Interviewer: The starting design is a nanobody against a carboxymuconolactone decarboxylase-like domain-containing protein, with both chains numbered sequentially.

The target is: MTDMSRTSASFQRFMTDAPAHKAAWFQAIQGLGAASTLDVKTQSLIYIGILAALRLESGIGFHVMEAKARGASREDIISAVLTGLPAAGNAVIGALGPALDAFDGI

The nanobody is: QLQLVESGGGLVQAGGSLRLSCTASGSAYAMGWFRQGPGKEREFVAYIFVSDGVTYYADSVKGRFTISRDNAKNTLYLQMNSLKSEDTAVYYCAAYLLFGHLVVYVWGKGTRVTVSS

A model of the two together, with the target as the first chain:
């Protein structure tokens, strides 16, 4: 597992300079999680697909590890990354490397 | 500010046991342990998800180490059994904060474990 202390400079400024907005955002994330009827493994796999489609690859590794801890296979990770291929096109392929590296422990 | 304070490190003979503790000042999505041996990079040991207690272990410690958490005390534990010389390291408590796609680690200062033969 790699050191994940490297958060973008912009996000670090958000956390430091806008604590009330950070608190509101965190509360919204927790509320959405509480409202969801999906189990955590399923939600992690769906979220991986969304991150791949939006090219937000920096967070994919943690969600891969979360899904793996709850029983997701390597093939499940490949499928989650590529689910958005018909809708988002080639962009999702860029997430395969980071996702599989996280699954493989690299 | 989330703060993590480790304790329980020390000197122990090979084959022995030791229990590490980490008290957190606030909430996290997941908590875990990392270690850094002499001349080595920091490596993952184990983590636990706060909401449901699911655990995950590095292969090198499976069956010997057990991670657990006392929700009431907001305290993370690492029970280390059957210790080997290669387990000698500074052990760091970590808390994972999750903001959508971004993961932020918060680290403790570490507690030293020395396993003598």
């Amino acid at each position: 597992m790699t050191d994940m202390s490297r958060t973008s400079a912009s996000f670090q400024r958000f956390m430091t300079d806008a604590p009330a907005h950070k608190a509101a955002w965190f509360q919204a994330i927790q509320g959405l999680g509480a409202a969801s009827t999906l189990d955590v493994k399923t939600q992690s796999l769906i979220y991986i697909g969304i991150l791949a489609a939006l090219r937000l690859e920096s967070g994919i590794g943690f969600h891969v590890m979360e899904a793996k801890a709850r029983g997701a296979s390597r093939e499940d990770i490949i499928s989650a990354v590529l689910t958005g291929l018909p809708a988002a096109g080639n962009a999702v392929i860029g997430a395969l490397g980071p996702a599989l590296d996280a699954f493989d422990g690299i | 500010q989330l703060q993590l304070v480790e304790s329980g490190g020390g000197l122990v003979q090979a084959g022995g046991s030791l229990r590490l503790s980490c008290t957190a000042s606030g909430s996290a999505y997941a908590m875990g342990w990392f270690r850094q041996g002499p001349g080595k990079e920091r490596e993952f040991v184990a983590y636990i998800f706060v909401s449901d207690g699911v655990t995950y272990y590095a292969d090198s410690v499976k069956g010997r180490f057990t991670i657990s958490r006392d929700n009431a005390k907001n305290t993370l534990y690492l029970q280390m059994n059957s210790l080997k010389s290669e387990d000698t390291a500074v052990y760091y408590c970590a808390a994972y904060l999750l903001f959508g796609h971004l993961v932020v680690y918060v680290w403790g200062k570490g507690t030293r474990v020395t396993v003598s033969s």

How does it sit?

Designer: Every structure and outcome here is computed, and none has been checked by experiment. The binder's Tyr29, Phe49, Tyr96, Leu98 and Val103 surround target Phe62. Binder Phe99 lies against target Phe11, Lys22, Trp25 and Phe26, while binder Asp52 forms a salt bridge with target Arg70.

Interviewer: In the first round, where does L98N land relative to the start?

Designer: Above it in the predictions, so it becomes the running best. Leucine rests on target Phe62 and His63, whereas asparagine only grazes Phe26, Ile29 and His63. Binder His101 also trades target Leu51 for Trp25. A smaller, polar residue may let this loop settle differently.

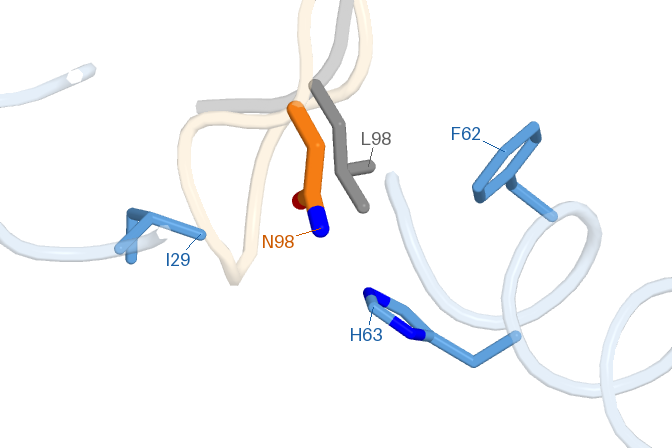
L98N is shown with the old side chain gray, the new one orange, and target Ile29, Phe62 and His63 blue. The close-ups each come from a single predicted structure, whose polar contacts are dashed; a bond that most other predictions lack is treated as absent in the text.

Interviewer: Is F49E predicted to bind more strongly?

Designer: No, far more weakly. The ring lies against target Phe62, Glu66 and Arg70, and the glutamate variant cannot be placed reliably. Negative charge beside Glu66 is a plausible cause.

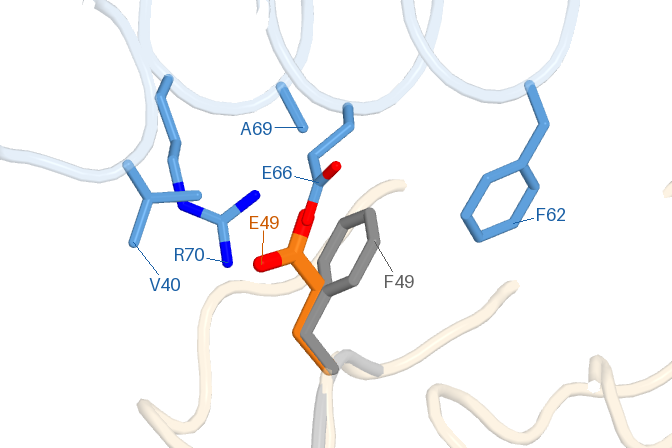
F49E is overlaid on the earlier pose, near target Phe62, Glu66 and Arg70.

Interviewer: Is Y96L expected to increase affinity?

Designer: No change is expected, so tyrosine stays. Both side chains contact target Phe62, which suggests that this contact needs no aromatic ring.

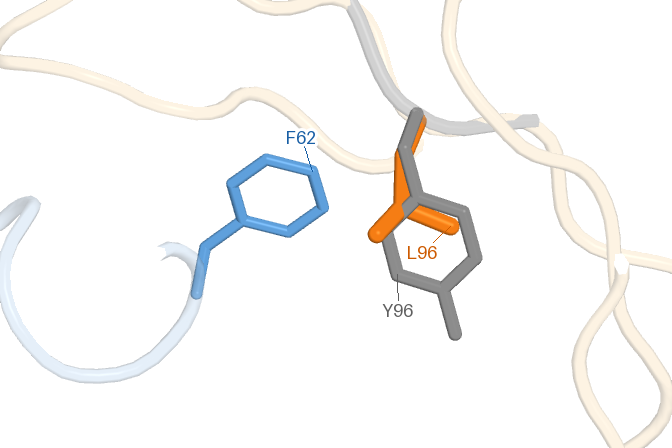
Y96L appears beside target Phe62.

Interviewer: Where does L102I land relative to the running best?

Designer: It is predicted above it, and the swap is kept. Both isomers rest on target Phe11. Branching nearer the backbone may fit better, though the contacts don't explain the gain.

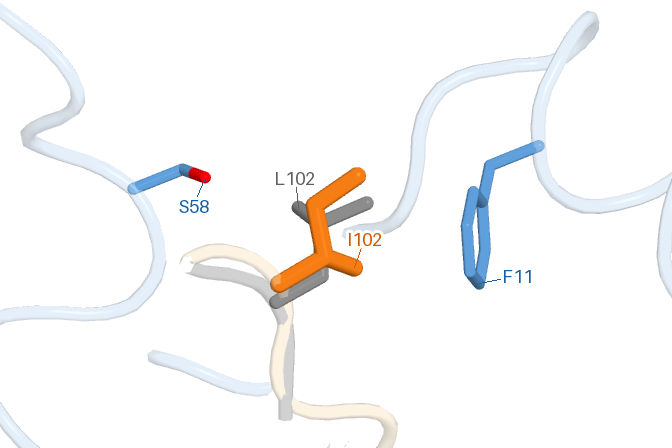
L102I is shown with target Phe11 and Ser58.

Interviewer: Is A28V+Y56L a stronger binder?

Designer: No, it is predicted to bind about as well, and neither swap is kept. Binder position 28 skims target Phe26 either way. Leu56 loses tyrosine's hydrogen bond and packing with target Lys68, keeps Ala69 and reaches Ile106. The two swaps could be neutral or could cancel.

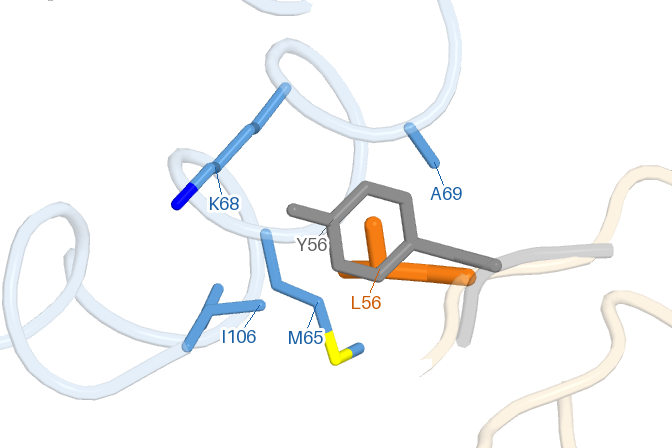
Y56L is shown with target Met65, Lys68, Ala69 and Ile106.

Interviewer: Is F49H+Y96I expected to increase affinity?

Designer: Yes, an increase is expected, and both swaps join the running best. His49 exchanges phenylalanine's packing for a hydrogen bond to target Glu66, while Ile96 stays on target Phe62. Binder Tyr47 also gains a hydrogen bond to Glu66 as binder Tyr29 loses its own. Histidine plausibly suits that acidic neighbour, but neither swap can be credited alone.

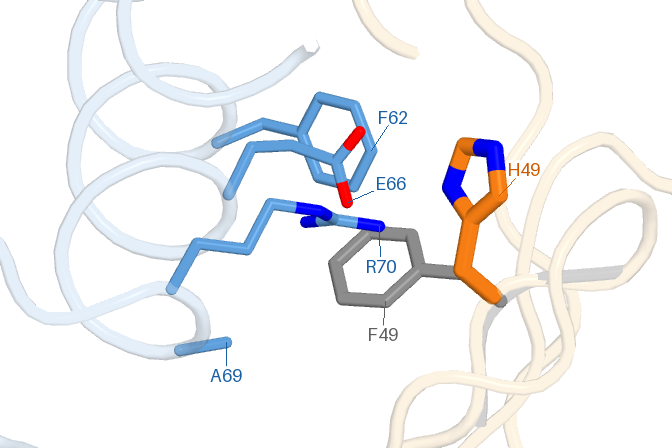
F49H appears with target Phe62, Glu66, Ala69 and Arg70.

Interviewer: Where does V104Q land?

Designer: Below the running best in the predictions. Valine touches target Phe11 and Met15, and glutamine retains only Met15. A polar amide probably suits that greasy patch less well.

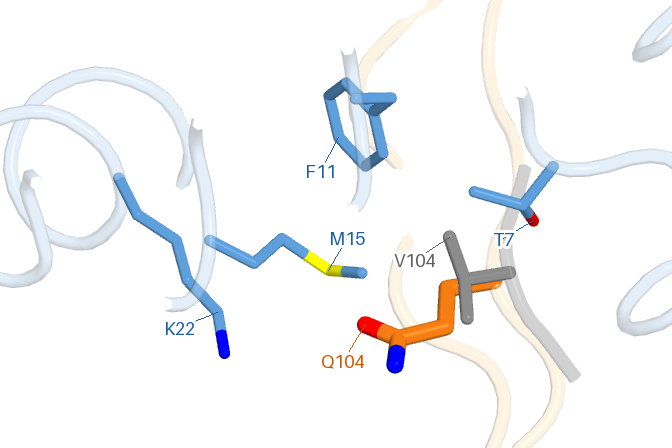
V104Q is shown with target Thr7, Phe11, Met15 and Lys22.

Interviewer: Is Y105D a stronger binder?

Designer: No, predicted binding is far weaker. Tyrosine leans on target Met4, and with aspartate the binding arrangement is uncertain. A short, charged group is probably a poor partner for methionine.

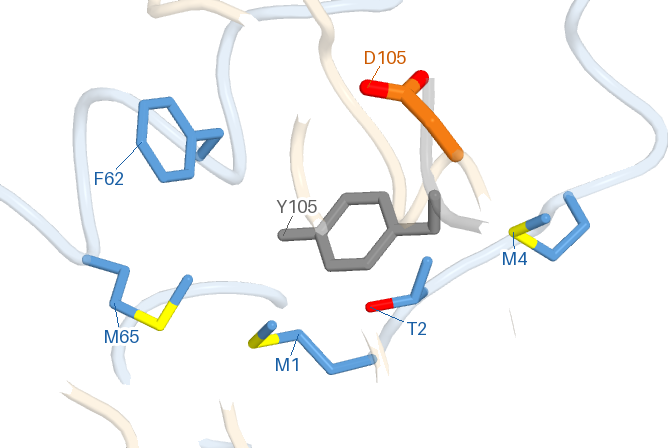
Y105D is overlaid on the earlier pose, near target Met4, Phe62 and Met65.

Interviewer: Is V54R expected to raise affinity?

Designer: No, a large decrease is expected. Valine nestles against target Arg70, and arginine brings another positive charge close to it, so repulsion is likely. Binder Ala30 also loses target Phe62.

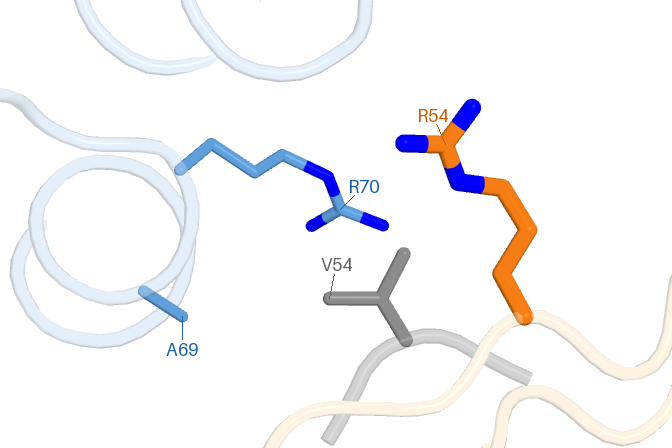
V54R appears beside target Ala69 and Arg70.

Interviewer: Where does H101Y+Y105P land?

Designer: It is predicted far below the running best, with no dependable placement. Binder His101 sits against target Trp25 and Leu56, and its backbone hydrogen-bonds to target Tyr47, Ser58 and Gly59. A larger ring might crowd that site, while proline removes the ring covering target Met4 and constrains the backbone. This round cannot separate the two.

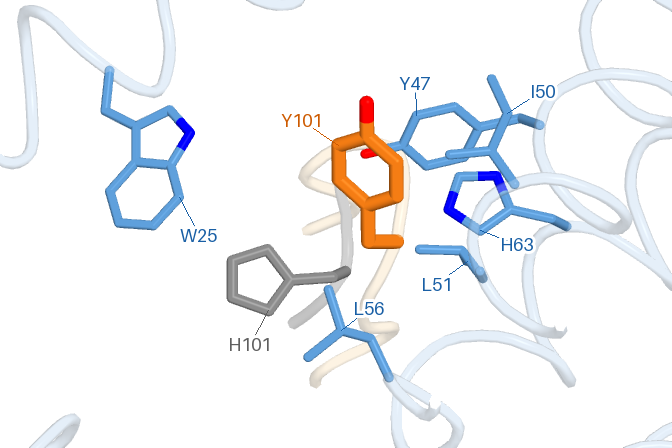
H101Y is overlaid on the earlier pose, among target Trp25, Tyr47, Leu51 and Leu56.

Interviewer: Is H101I a stronger binder?

Designer: No, it is modelled as far weaker. Isoleucine keeps target Trp25 and Leu56 and adds Leu51, but binder Tyr29 loses target Phe26 and Gln30, and binder Val103 loses target Gly59. Histidine's flat shape or polarity may matter more than extra hydrophobic contact.

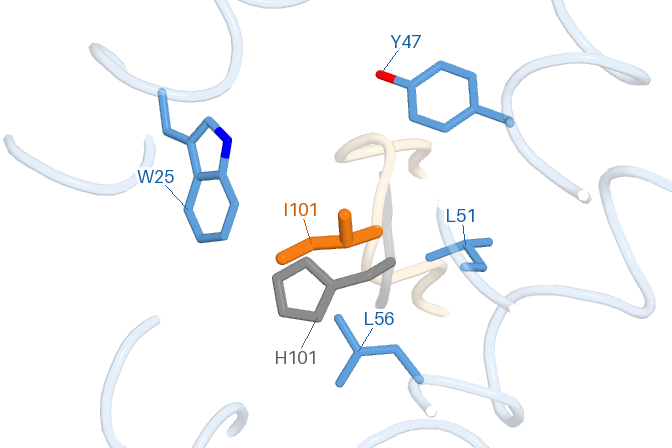
H101I is shown with target Trp25, Tyr47, Leu51 and Leu56.

Interviewer: Is Y105T expected to increase affinity?

Designer: No, a large drop is expected. Threonine hydrogen-bonds to the backbone of target Met4 but gives up tyrosine's packing there. Together with the aspartate result, that suggests the broad ring matters.

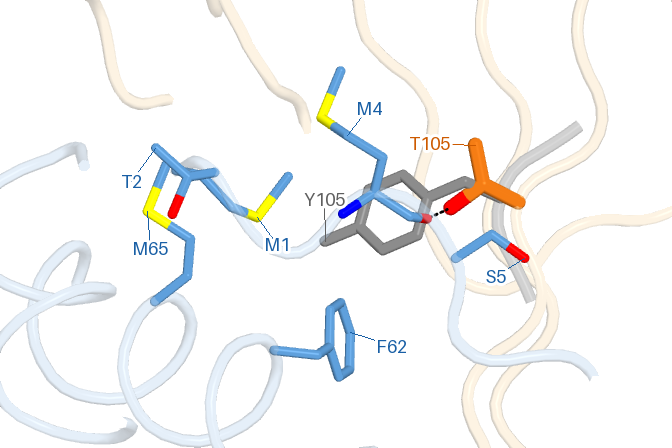
Y105T appears with target Met4, Ser5, Phe62 and Met65.

Interviewer: Where does A28L land?

Designer: Far below the running best, by prediction. Like alanine, leucine only brushes target Phe26, but its binder neighbours lose contacts: Tyr29 with target Phe26 and Gln30, and Ala30 with target Phe62. Leucine may displace the loop, although the smaller valine appears tolerated in the earlier pair.

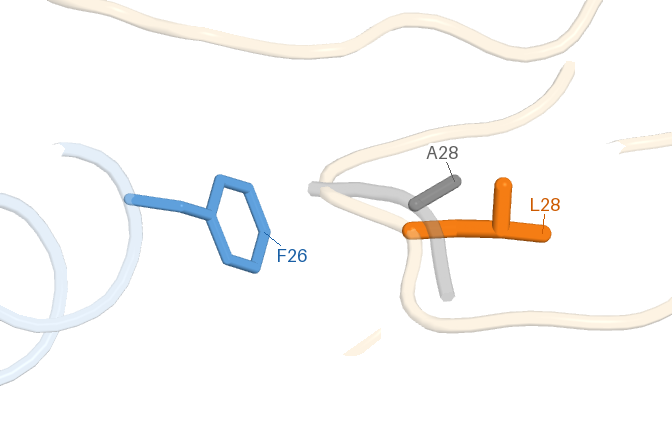
A28L is shown beside target Phe26.

Interviewer: Does G100L bind more strongly?

Designer: No, it is predicted to bind far more weakly. The backbone hydrogen bond to target His63 survives, and leucine adds contact with target Ile29 and Tyr47. Yet binder Tyr29 and Ala30 lose the same contacts as in the previous round. Making room for a side chain may shift the binder.

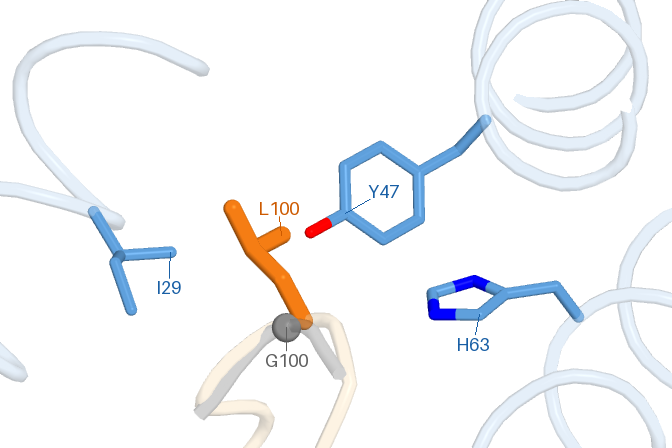
G100L appears with target Ile29, Tyr47 and His63.

Interviewer: Is the binder swap Y47N expected to increase affinity?

Designer: No, a steep decrease is expected. Tyrosine lies on target Met65 and Ala69 and hydrogen-bonds to Glu66 and Arg70. Asparagine makes no lasting contact, presumably because it is too short.

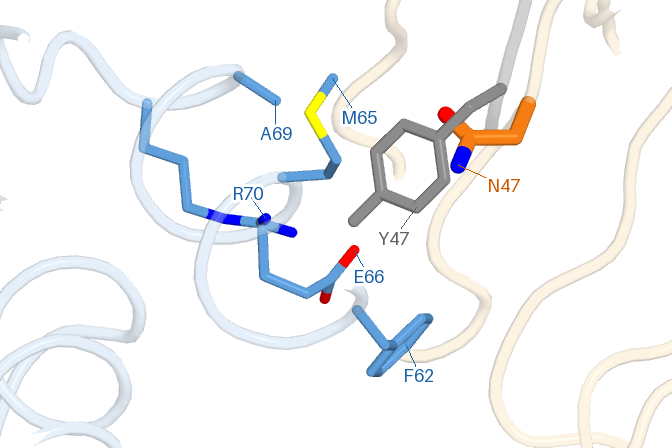
Y47N is shown with target Met65, Glu66, Ala69 and Arg70.

Interviewer: Where does Y29W+V104Y land?

Designer: It is predicted below the running best. Trp29 keeps target Gln30 and Phe62, trades Phe26 for Ile29 and hydrogen-bonds to Glu66. Tyr104 adds target Thr7 to Phe11 and Met15. However, binder Ala30, Phe44 and Tyr47 lose some packing, so either larger ring may disturb the fit.

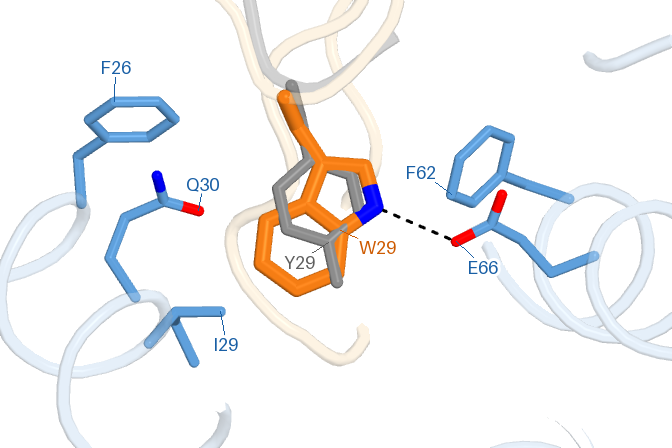
Y29W appears with target Phe26, Ile29, Gln30, Phe62 and Glu66.

Interviewer: Is Y56H a stronger binder?

Designer: No, computed binding is far weaker. Histidine keeps target Lys68 and Ala69 but loses Ile106, as does binder Phe44. Leucine reaches Ile106 in the earlier, neutral pair, so hydrophobic contact may be what counts here.

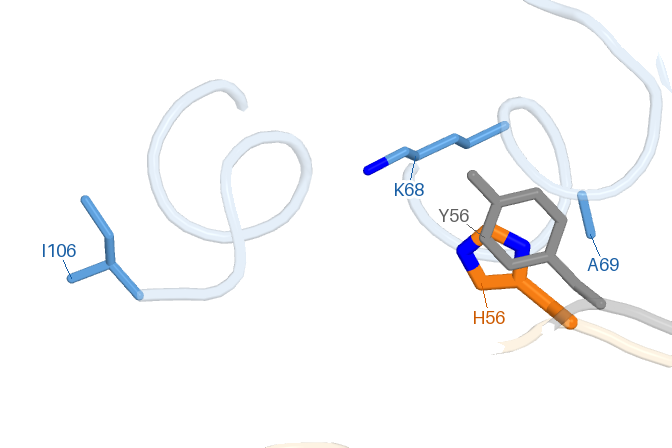
Y56H is shown with target Lys68, Ala69 and Ile106.

Interviewer: Is A30V expected to increase affinity?

Designer: No, a large decrease is expected. Both residues touch target Phe62, but binder Tyr29 loses target Gln30, and binder Tyr47 loses its hydrogen bond to target Arg70. There may be room for only a methyl group.

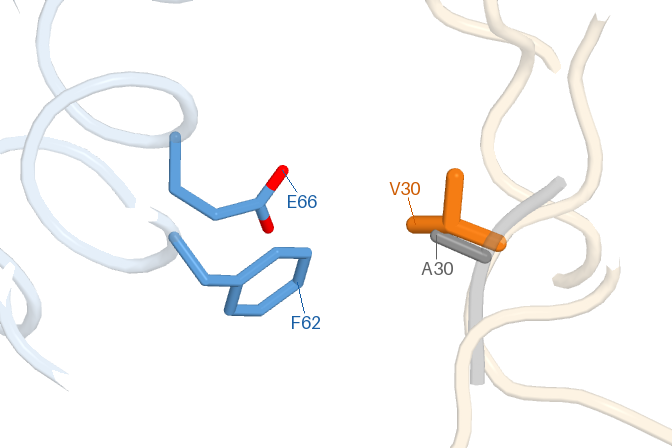
A30V appears beside target Phe62 and Glu66.

Interviewer: Which design comes out best overall?

Designer: The one carrying L98N+L102I+F49H+Y96I. It is predicted to bind far better than the start, with a confidently modelled interface.

Its sequence is: QLQLVESGGGLVQAGGSLRLSCTASGSAYAMGWFRQGPGKEREFVAYIHVSDGVTYYADSVKGRFTISRDNAKNTLYLQMNSLKSEDTAVYYCAAILNFGHIVVYVWGKGTRVTVSS

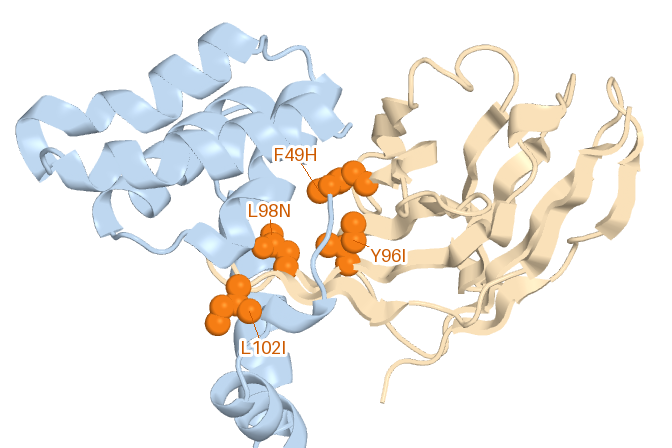
The whole complex shows the target in pale blue and the binder in pale orange, with side chains that differ from the start as orange spheres.

Interviewer: What does this target want from a binder?

Designer: The predictions favor snug packing around target Phe62, supplied by binder Tyr29, Ala30, Ile96, Asn98 and Val103. Target Glu66 and Arg70 suit complementary polar partners: hydrogen bonds from binder Tyr47 and His49, and a salt bridge from Asp52, with an uncharged Val54 alongside.

They also favor hydrophobic cover for target Phe11 from binder Phe99, Ile102 and Val104, a ring at binder 105 against target Met4, and a side chain at 56 that reaches target Ile106. Binder Gly100 and His101 provide backbone hydrogen bonds and are best kept.

They disfavor like charges beside target Glu66 or Arg70, shorter polar replacements for the binder's tyrosines at 47, 56 and 105, leucine at 28 or 100, and valine at 30. Added local contact is a poor bargain when it appears to unsettle the rest of the interface.